Q: The target is bacterial cyclic pyranopterin monophosphate synthase: MTDNAFNHLDQNGHAHMVNVTPKEPTHRRAVARCKVMMRPATVQAVANREMKKGDVLAVARVAGIQAAKRTSDMIPLCHPLMISAVSVNFELGDDFIAIEACVEVVDRTGVEMEALHACSTAALTVYDMCKSADREMTIADLTLWEKSGGRSGSYQRVGNIS

The starting minibinder is: DDDFEKLFANLILNDNDVIHKDVREVLREFVKRYRELKKSSPKSGDTEELREFKETFPRIVKAIKDILRN

The predicted pose of the binder on its target:
């Protein structure tokens, strides 16, 4: 006989209702960052919305959000997830645009790849829209900065993105 | 021209996805930009900026629809 209905096997090794508790989805979050290195004049043109193809940051934000939701289409071993929230934010430095993607879900798996994919796709979109004005840009430092939730615990990288 | 305005209105009116409020804000900024470019177009034809917008914006709309589908 199990000692109580929850969290135990009985003495015969039978899994009673204690051990049939389903795995619960948990809130999970991941943050990824990168930089697009560019000439200072290119940064200013982005800030002033002077690029011919339109508003670089607005388009890159759309691209990053789309990429988060399509990650399983591009990375074969990632499973489809019902993403709860995606944000893609930018910080303009003197000679770079820093990009940060945050992805959240309530699910049984984490969203590290979704955050990385959103961040990198936003960076590629910045690159694409600026390349006629700046021929020597570099996408750098694509890095997971935070993950939280799930059974494996939390991770947060120490350091500054700027 | 008017077809772009109808497309923009339908996308905004059918947007029930709270998760993607930033996408809705971006869409509204694109509609605002279109109206500004249309106002500044001369009677003799579209400016280069308006032509480029008309060429690129449908692809942005496709991306937005994909985001909002689920």

A: All structures here are computed, so every effect on binding is a prediction rather than a measurement.

Q: In the binder, His20 on helix 2 grazes target Ile65 and Lys69, and Glu52 on helix 3 rests against target Lys52. Is binding preserved in the p.His20Arg, p.Glu52Arg variant?

A: No, it's predicted to be reduced, and the starting design remains the parent. The variant has no reliable pose. Both arginines would sit near target lysines, so charge repulsion is plausible.

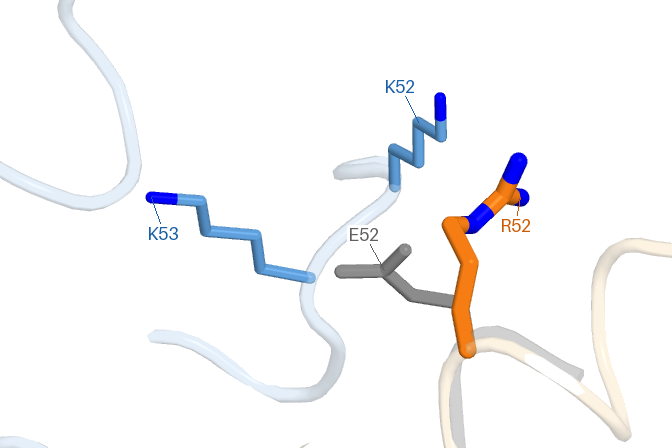
Close-up of p.Glu52Arg overlaid on the parent's pose near target Lys52 and Lys53, with the old side chain gray, the new one orange and target residues blue. Dashes in these pictures mark polar contacts in a single prediction; the discussion ignores those that don't recur across predictions.

Q: Suppose p.Val26Ala, p.Arg33His and p.Ser40Lys were introduced into helix 2. Val26 packs against target Ala58 and Val62; the other two have no steady contact. What would happen?

A: Binding would likely improve, making this the parent. Ala26 only brushes target Ala58, Arg61 and Val62, His33 meets target Gly54, and Lys40 stays free. Binder Asp22 gains a hydrogen bond to the backbone of target Val88, though binder positions 52 and 60 lose packing. A smaller residue at 26 may let the helix settle closer, but its effect isn't isolated.

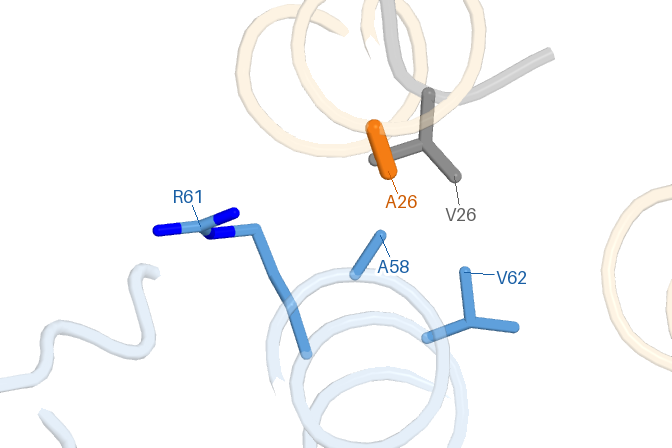
Close-up of p.Val26Ala with target Ala58, Arg61 and Val62.

Q: Binder His20 now has no steady partner, and Glu52 skims target Lys52 and Lys53. Does p.His20Tyr with p.Glu52Asp retain, exceed or fall short of the parent's binding?

A: It's predicted to retain it, and the parent stays. Tyr20 finds no partner either, while Asp52 lies against target Lys52, keeping an acid beside that positive charge.

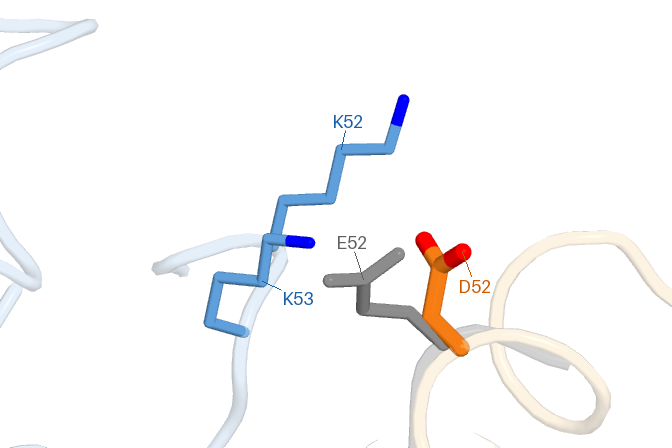
Close-up of p.Glu52Asp with target Lys52 and Lys53.

Q: Binder Lys32 sits near the similarly charged target Arg49, and Ile60 on helix 3 grazes target Val59. How do p.Lys32Leu and p.Ile60Phe change binding?

A: They erode predicted binding and are dropped. Leu32 has no steady contact. Phe60 packs against target Val59 and Val62, but binder Asp22 loses its hydrogen bond and binder Phe30 leaves target Ala58. The bulky ring may push the helices out of place.

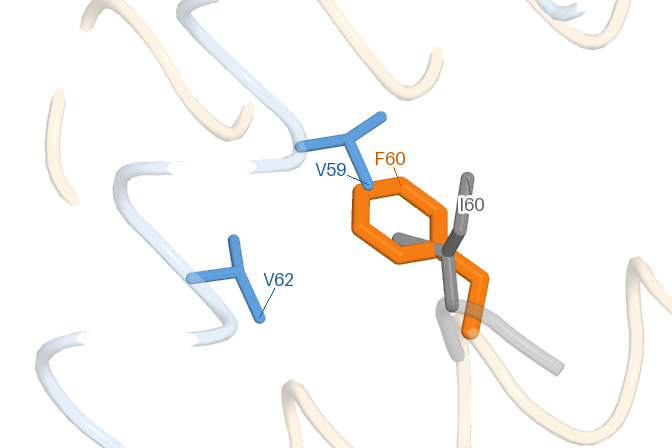
Close-up of p.Ile60Phe with target Val59 and Val62.

Q: Binder Asp22 touches target Arg61 and Ser87 and hydrogen-bonds to Val88. Binder Val23 brushes target Ile65, Ala26 keeps its light contacts, and His33 meets target Gly54. Is binding preserved with p.Asp22Trp, p.Val23Met, p.Ala26Ile and p.His33Thr?

A: No, predicted binding falls sharply, so the parent stands. No dependable complex emerges. Tryptophan cannot accept a hydrogen bond as aspartate does, and three enlarged side chains may crowd helix 2 off the target.

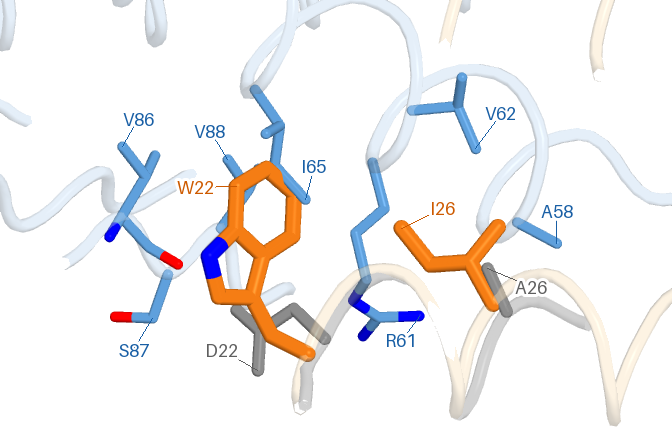
Close-up of p.Asp22Trp and p.Ala26Ile overlaid on the parent's pose, with target Ala58, Arg61, Val62, Ile65 and Val86 to Val88.

Q: Suppose we introduce p.Glu29Ala, p.Lys32Tyr, p.Glu36Ala and p.Asp66Asn. Glu29 forms a salt bridge with target Arg49 near target Asp55, Lys32 is near that arginine, and Glu36 is free. Asp66 hydrogen-bonds to target Gln66 and pairs with target Arg70.

A: Binding would probably weaken greatly, and none is kept. The binder's placement becomes uncertain. Removing the acidic partners of two target arginines is a plausible cause.

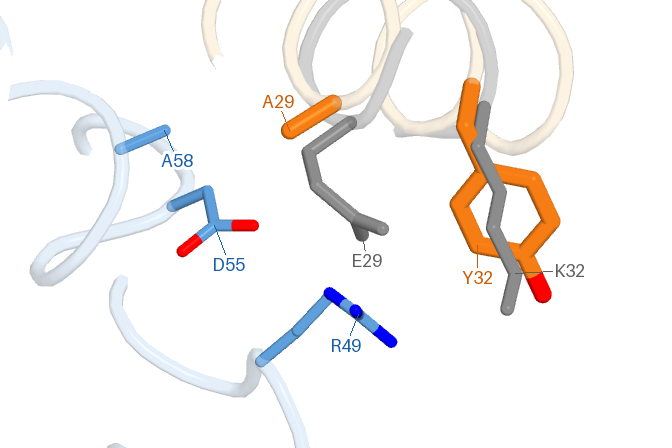
Close-up of p.Glu29Ala and p.Lys32Tyr with target Arg49, Asp55 and Ala58.

Q: Binder Ile19 packs against target Lys69 and Ile83 through Val86. Glu25 grazes target Arg61, Ile60 grazes target Val59, and Lys62 is free. How does the p.Ile19Met, p.Glu25Ile, p.Ile60Val, p.Lys62Pro variant compare with the parent?

A: It exceeds it in predicted binding and becomes the parent. Ile25 packs against target Arg61 and Val60 against target Val59 and Val62, while Met19 only brushes target Ile83 and Ser84, and Pro62 is free. Binder Asp22 also reaches target Val86, and binder Thr56 target Lys53. Snugger nonpolar packing may explain the gain, though no mutation can be singled out.

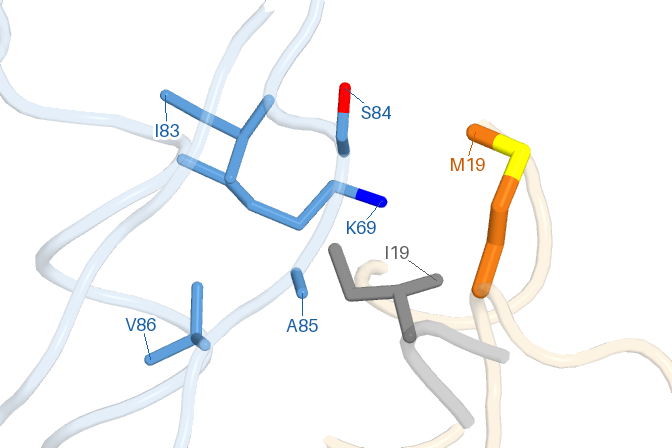
Close-up of p.Ile19Met with target Lys69 and Ile83 to Val86.

Q: Binder Ile25 rests on target Arg61, which Ala26 brushes. Ile67 packs against target Val62, Ile65 and Gln66, its backbone hydrogen-bonding to target Lys69. What do p.Ile25Ala, p.Ala26Arg and p.Ile67Val do to binding?

A: They severely erode it in the prediction and are discarded. The model cannot settle on a pose. Two packing side chains shrink, and a long, positive one arrives beside target Arg61; any could contribute.

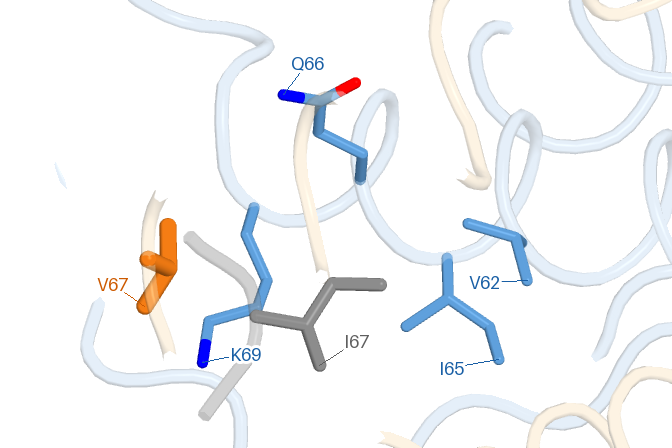
Close-up of p.Ile67Val overlaid on the parent's pose, with target Val62, Ile65, Gln66 and Lys69.

Q: Binder Ala26 lies lightly over target Ala58, Arg61 and Val62, and His33 now packs against target Arg49. Is binding preserved with p.Ala26Tyr and p.His33Asp?

A: No, it's predicted to be greatly reduced, so the parent stays. Tyr26 hydrogen-bonds to target Arg61 and touches target Ile65. Asp33 forms a salt bridge with target Arg49 but sits near the negative target Asp55. Meanwhile, binder Asp22 and Ile25 lose packing, suggesting that tyrosine makes its contacts by displacing its neighbors.

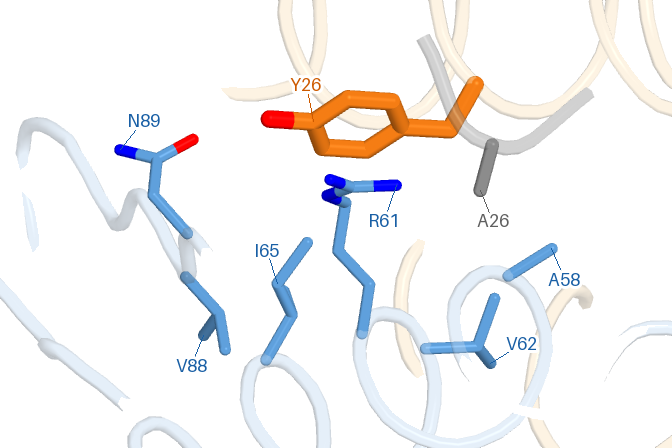
Close-up of p.Ala26Tyr with target Ala58, Arg61, Val62, Ile65, Val88 and Asn89.

Q: Suppose p.His33Arg and p.Glu52Tyr replaced the binder residues resting on target Arg49 and Lys52, respectively. What would happen?

A: Binding would probably weaken, leaving the parent in place. Arg33 hardly reaches target Arg49. Tyr52 covers target Lys52 and Lys53, but binder Ile25 and Thr56 lose their packing. Both mutations make the binder less negative beside positive target residues, which may be the cost.

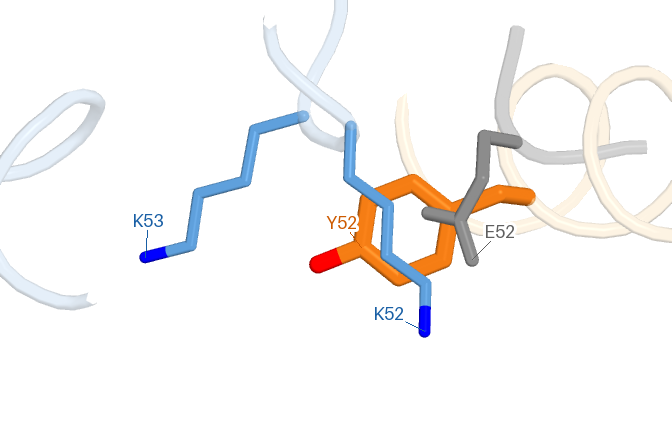
Close-up of p.Glu52Tyr with target Lys52 and Lys53.

Q: Binder Met19 skims target Ile83 and Ser84, and Ala26 skims target Ala58, Arg61 and Val62. Does p.Met19Ala with p.Ala26Asp retain, exceed or fall short of the parent's binding?

A: It's predicted to fall short and isn't kept. Neither new residue holds a contact, and binder Asp22 and Ile25 lose packing. Alanine is probably too short to reach the target strand, and aspartate may suit the largely nonpolar patch under position 26 poorly.

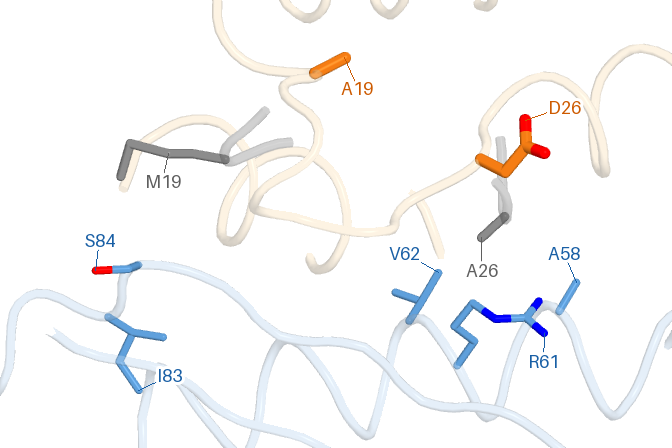
Close-up of p.Ala26Asp and p.Met19Ala with target Ala58, Arg61, Val62, Ile83 and Ser84.

Q: Neither binder Asn14, in a loop, nor Val18, on helix 2, steadily touches the target. How do p.Asn14Asp and p.Val18Gln change binding?

A: They boost predicted binding, giving a new parent. Asp14 stays free, while Gln18 packs against target Ala85. Binder Met19 gains target Ala85 and Val86, and binder Arg69 makes a backbone hydrogen bond to target Lys69, though Asp22 leaves target Ile65. This end of helix 2 may sit better against the strand.

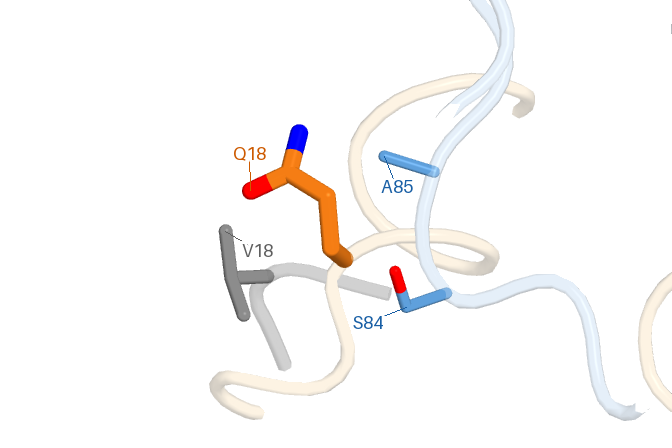
Close-up of p.Val18Gln with target Ser84 and Ala85.

Q: Binder His20 is free, and Glu29 pairs with target Arg49 while lying near target Asp55. Is binding preserved with p.His20Tyr and p.Glu29Ser?

A: Yes, it's essentially preserved in the prediction, and the parent is unchanged. Tyr20 again touches nothing steadily. Ser29 trades the salt bridge for a hydrogen bond to target Asp55, removing a repulsion too. Binder Asp22 exchanges a hydrogen bond to target Val86 for a salt bridge with target Arg61, and Gln18 loses its contact. These changes may balance out.

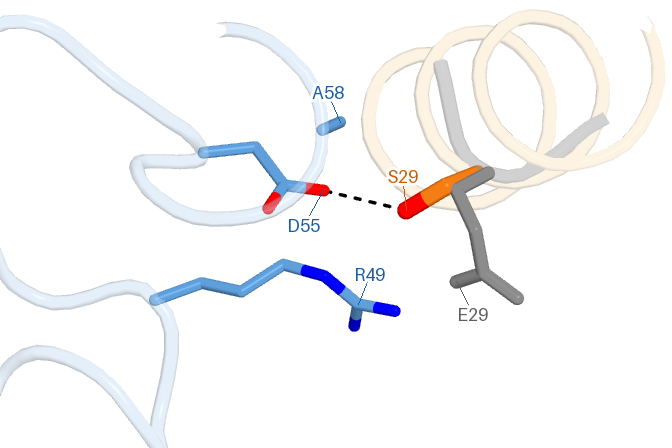
Close-up of p.Glu29Ser with target Arg49, Asp55 and Ala58.

Q: Suppose we introduce p.Gln18Asp, p.Glu52Tyr and p.Ile67Phe. Gln18 touches target Ala85, Glu52 target Lys52, and Ile67 target Val62, Ile65, Gln66 and Lys69.

A: Binding would likely be far weaker, so all are dropped. No trustworthy pose is found. Phenylalanine may be too large for isoleucine's niche, but Tyr52 also appeared in an earlier weakened variant, so the cause is unresolved.

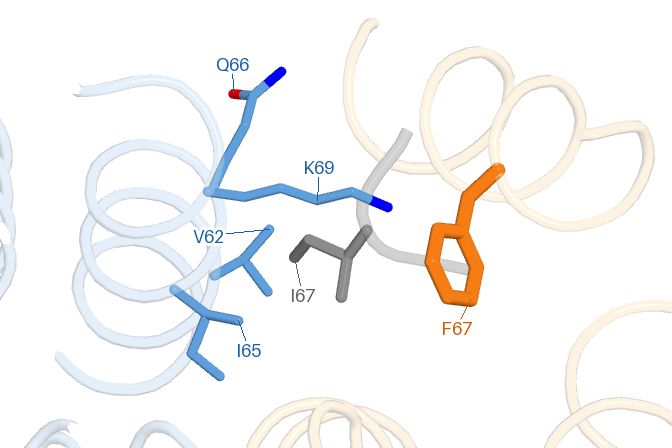
Close-up of p.Ile67Phe overlaid on the parent's pose, with target Val62, Ile65, Gln66 and Lys69.

Q: Binder Gln18 rests on target Ala85, and Val23 brushes target Val62 and Ile65. How does p.Gln18Pro with p.Val23Leu compare with the parent?

A: It exceeds it in predicted binding and takes over as parent. Both new residues keep the old contacts. Binder Asp22 shifts from target Val86 to Ile65 and Arg61, forming a salt bridge with the arginine. That bridge also appeared earlier without a gain, so the contacts don't fully explain this. Proline near a helix's start and helix-favoring leucine may steady helix 2.

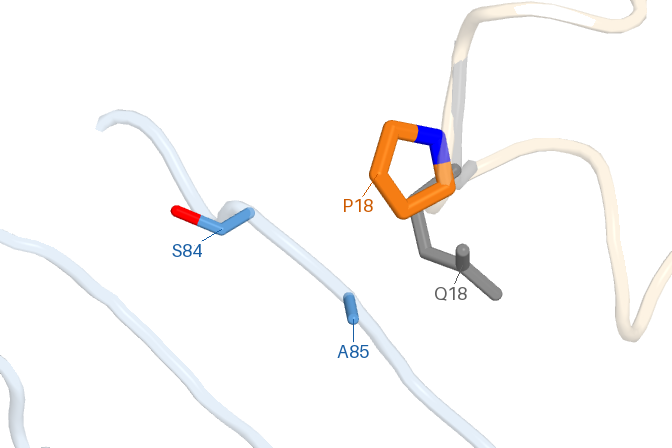
Close-up of p.Gln18Pro with target Ser84 and Ala85.

Q: Binder Ile12, in a loop, has no steady contact, and Glu52 lies against target Lys52. What do p.Ile12Asp and p.Glu52Asp do to binding?

A: They leave predicted binding about as is and aren't carried forward. Asp12 is free. Asp52 adds a salt bridge with target Lys52, perhaps worth little because water competes for such charges.

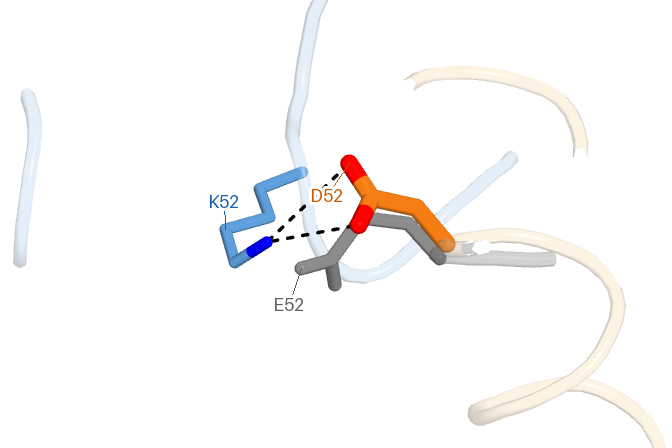
Close-up of p.Glu52Asp with target Lys52.

Q: Binder Asn10, on helix 1, has no steady contact, and Glu52 still meets target Lys52. Is binding preserved with p.Asn10Gly and p.Glu52Asp?

A: Yes, predicted binding is essentially preserved, and the parent stays. Gly10 is free, while Asp52 and binder Glu48 both form salt bridges with target Lys52. Either acid seems to serve at 52.

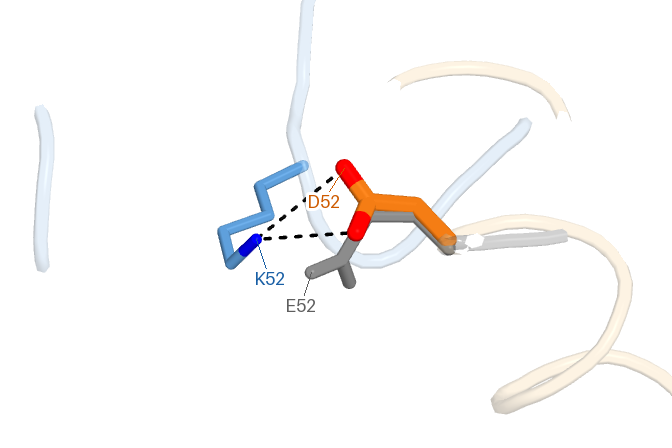
Close-up of p.Glu52Asp with target Lys52.

Q: Which design is best overall?

A: The parent that gained p.Gln18Pro and p.Val23Leu, which is predicted to bind far better than the starting design: DDDFEKLFANLILDDNDPMHKDLRIALREFVKHYRELKKKSPKSGDTEELREFKETFPRVVPAIKDILRN

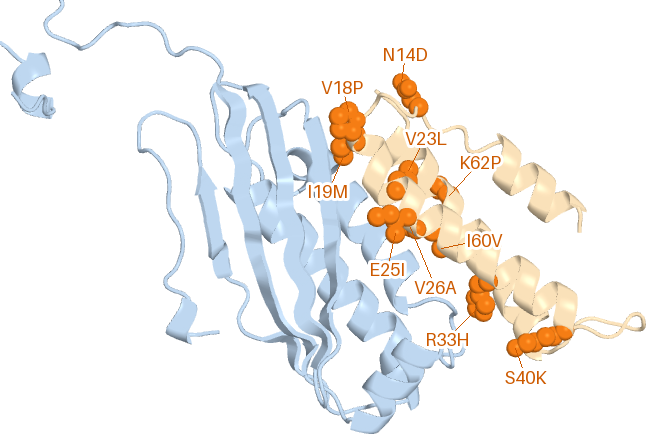
The final complex, with the target pale blue, the binder pale orange and side chains that differ from the start as orange spheres.

Q: What does this target want from a binder?

A: The predictions favor nonpolar packing against the target helix bearing Ala58, Val59, Val62 and Ile65, supplied by binder Ala26, Phe30, Val60, Ile64 and Ile67. Binder Pro18 and Met19 cover the neighboring target strand around Ala85, and Ile25 rests on target Arg61.

They also favor polar partners around that core: binder Asp22 for target Arg61 and the Val88 backbone, His33 and Glu29 near target Arg49 and Asp55, either acid at 52 for target Lys52, and Asp66 for target Gln66. Serine appears tolerable at 29.

They disfavor anything larger than alanine at 26, bulky rings at 22, 60 or 67, shrinking 19, 25 or 67, and added positive charge beside the target's arginines and lysines. These are inferences from combined mutations, and extra contacts do not reliably improve predicted binding.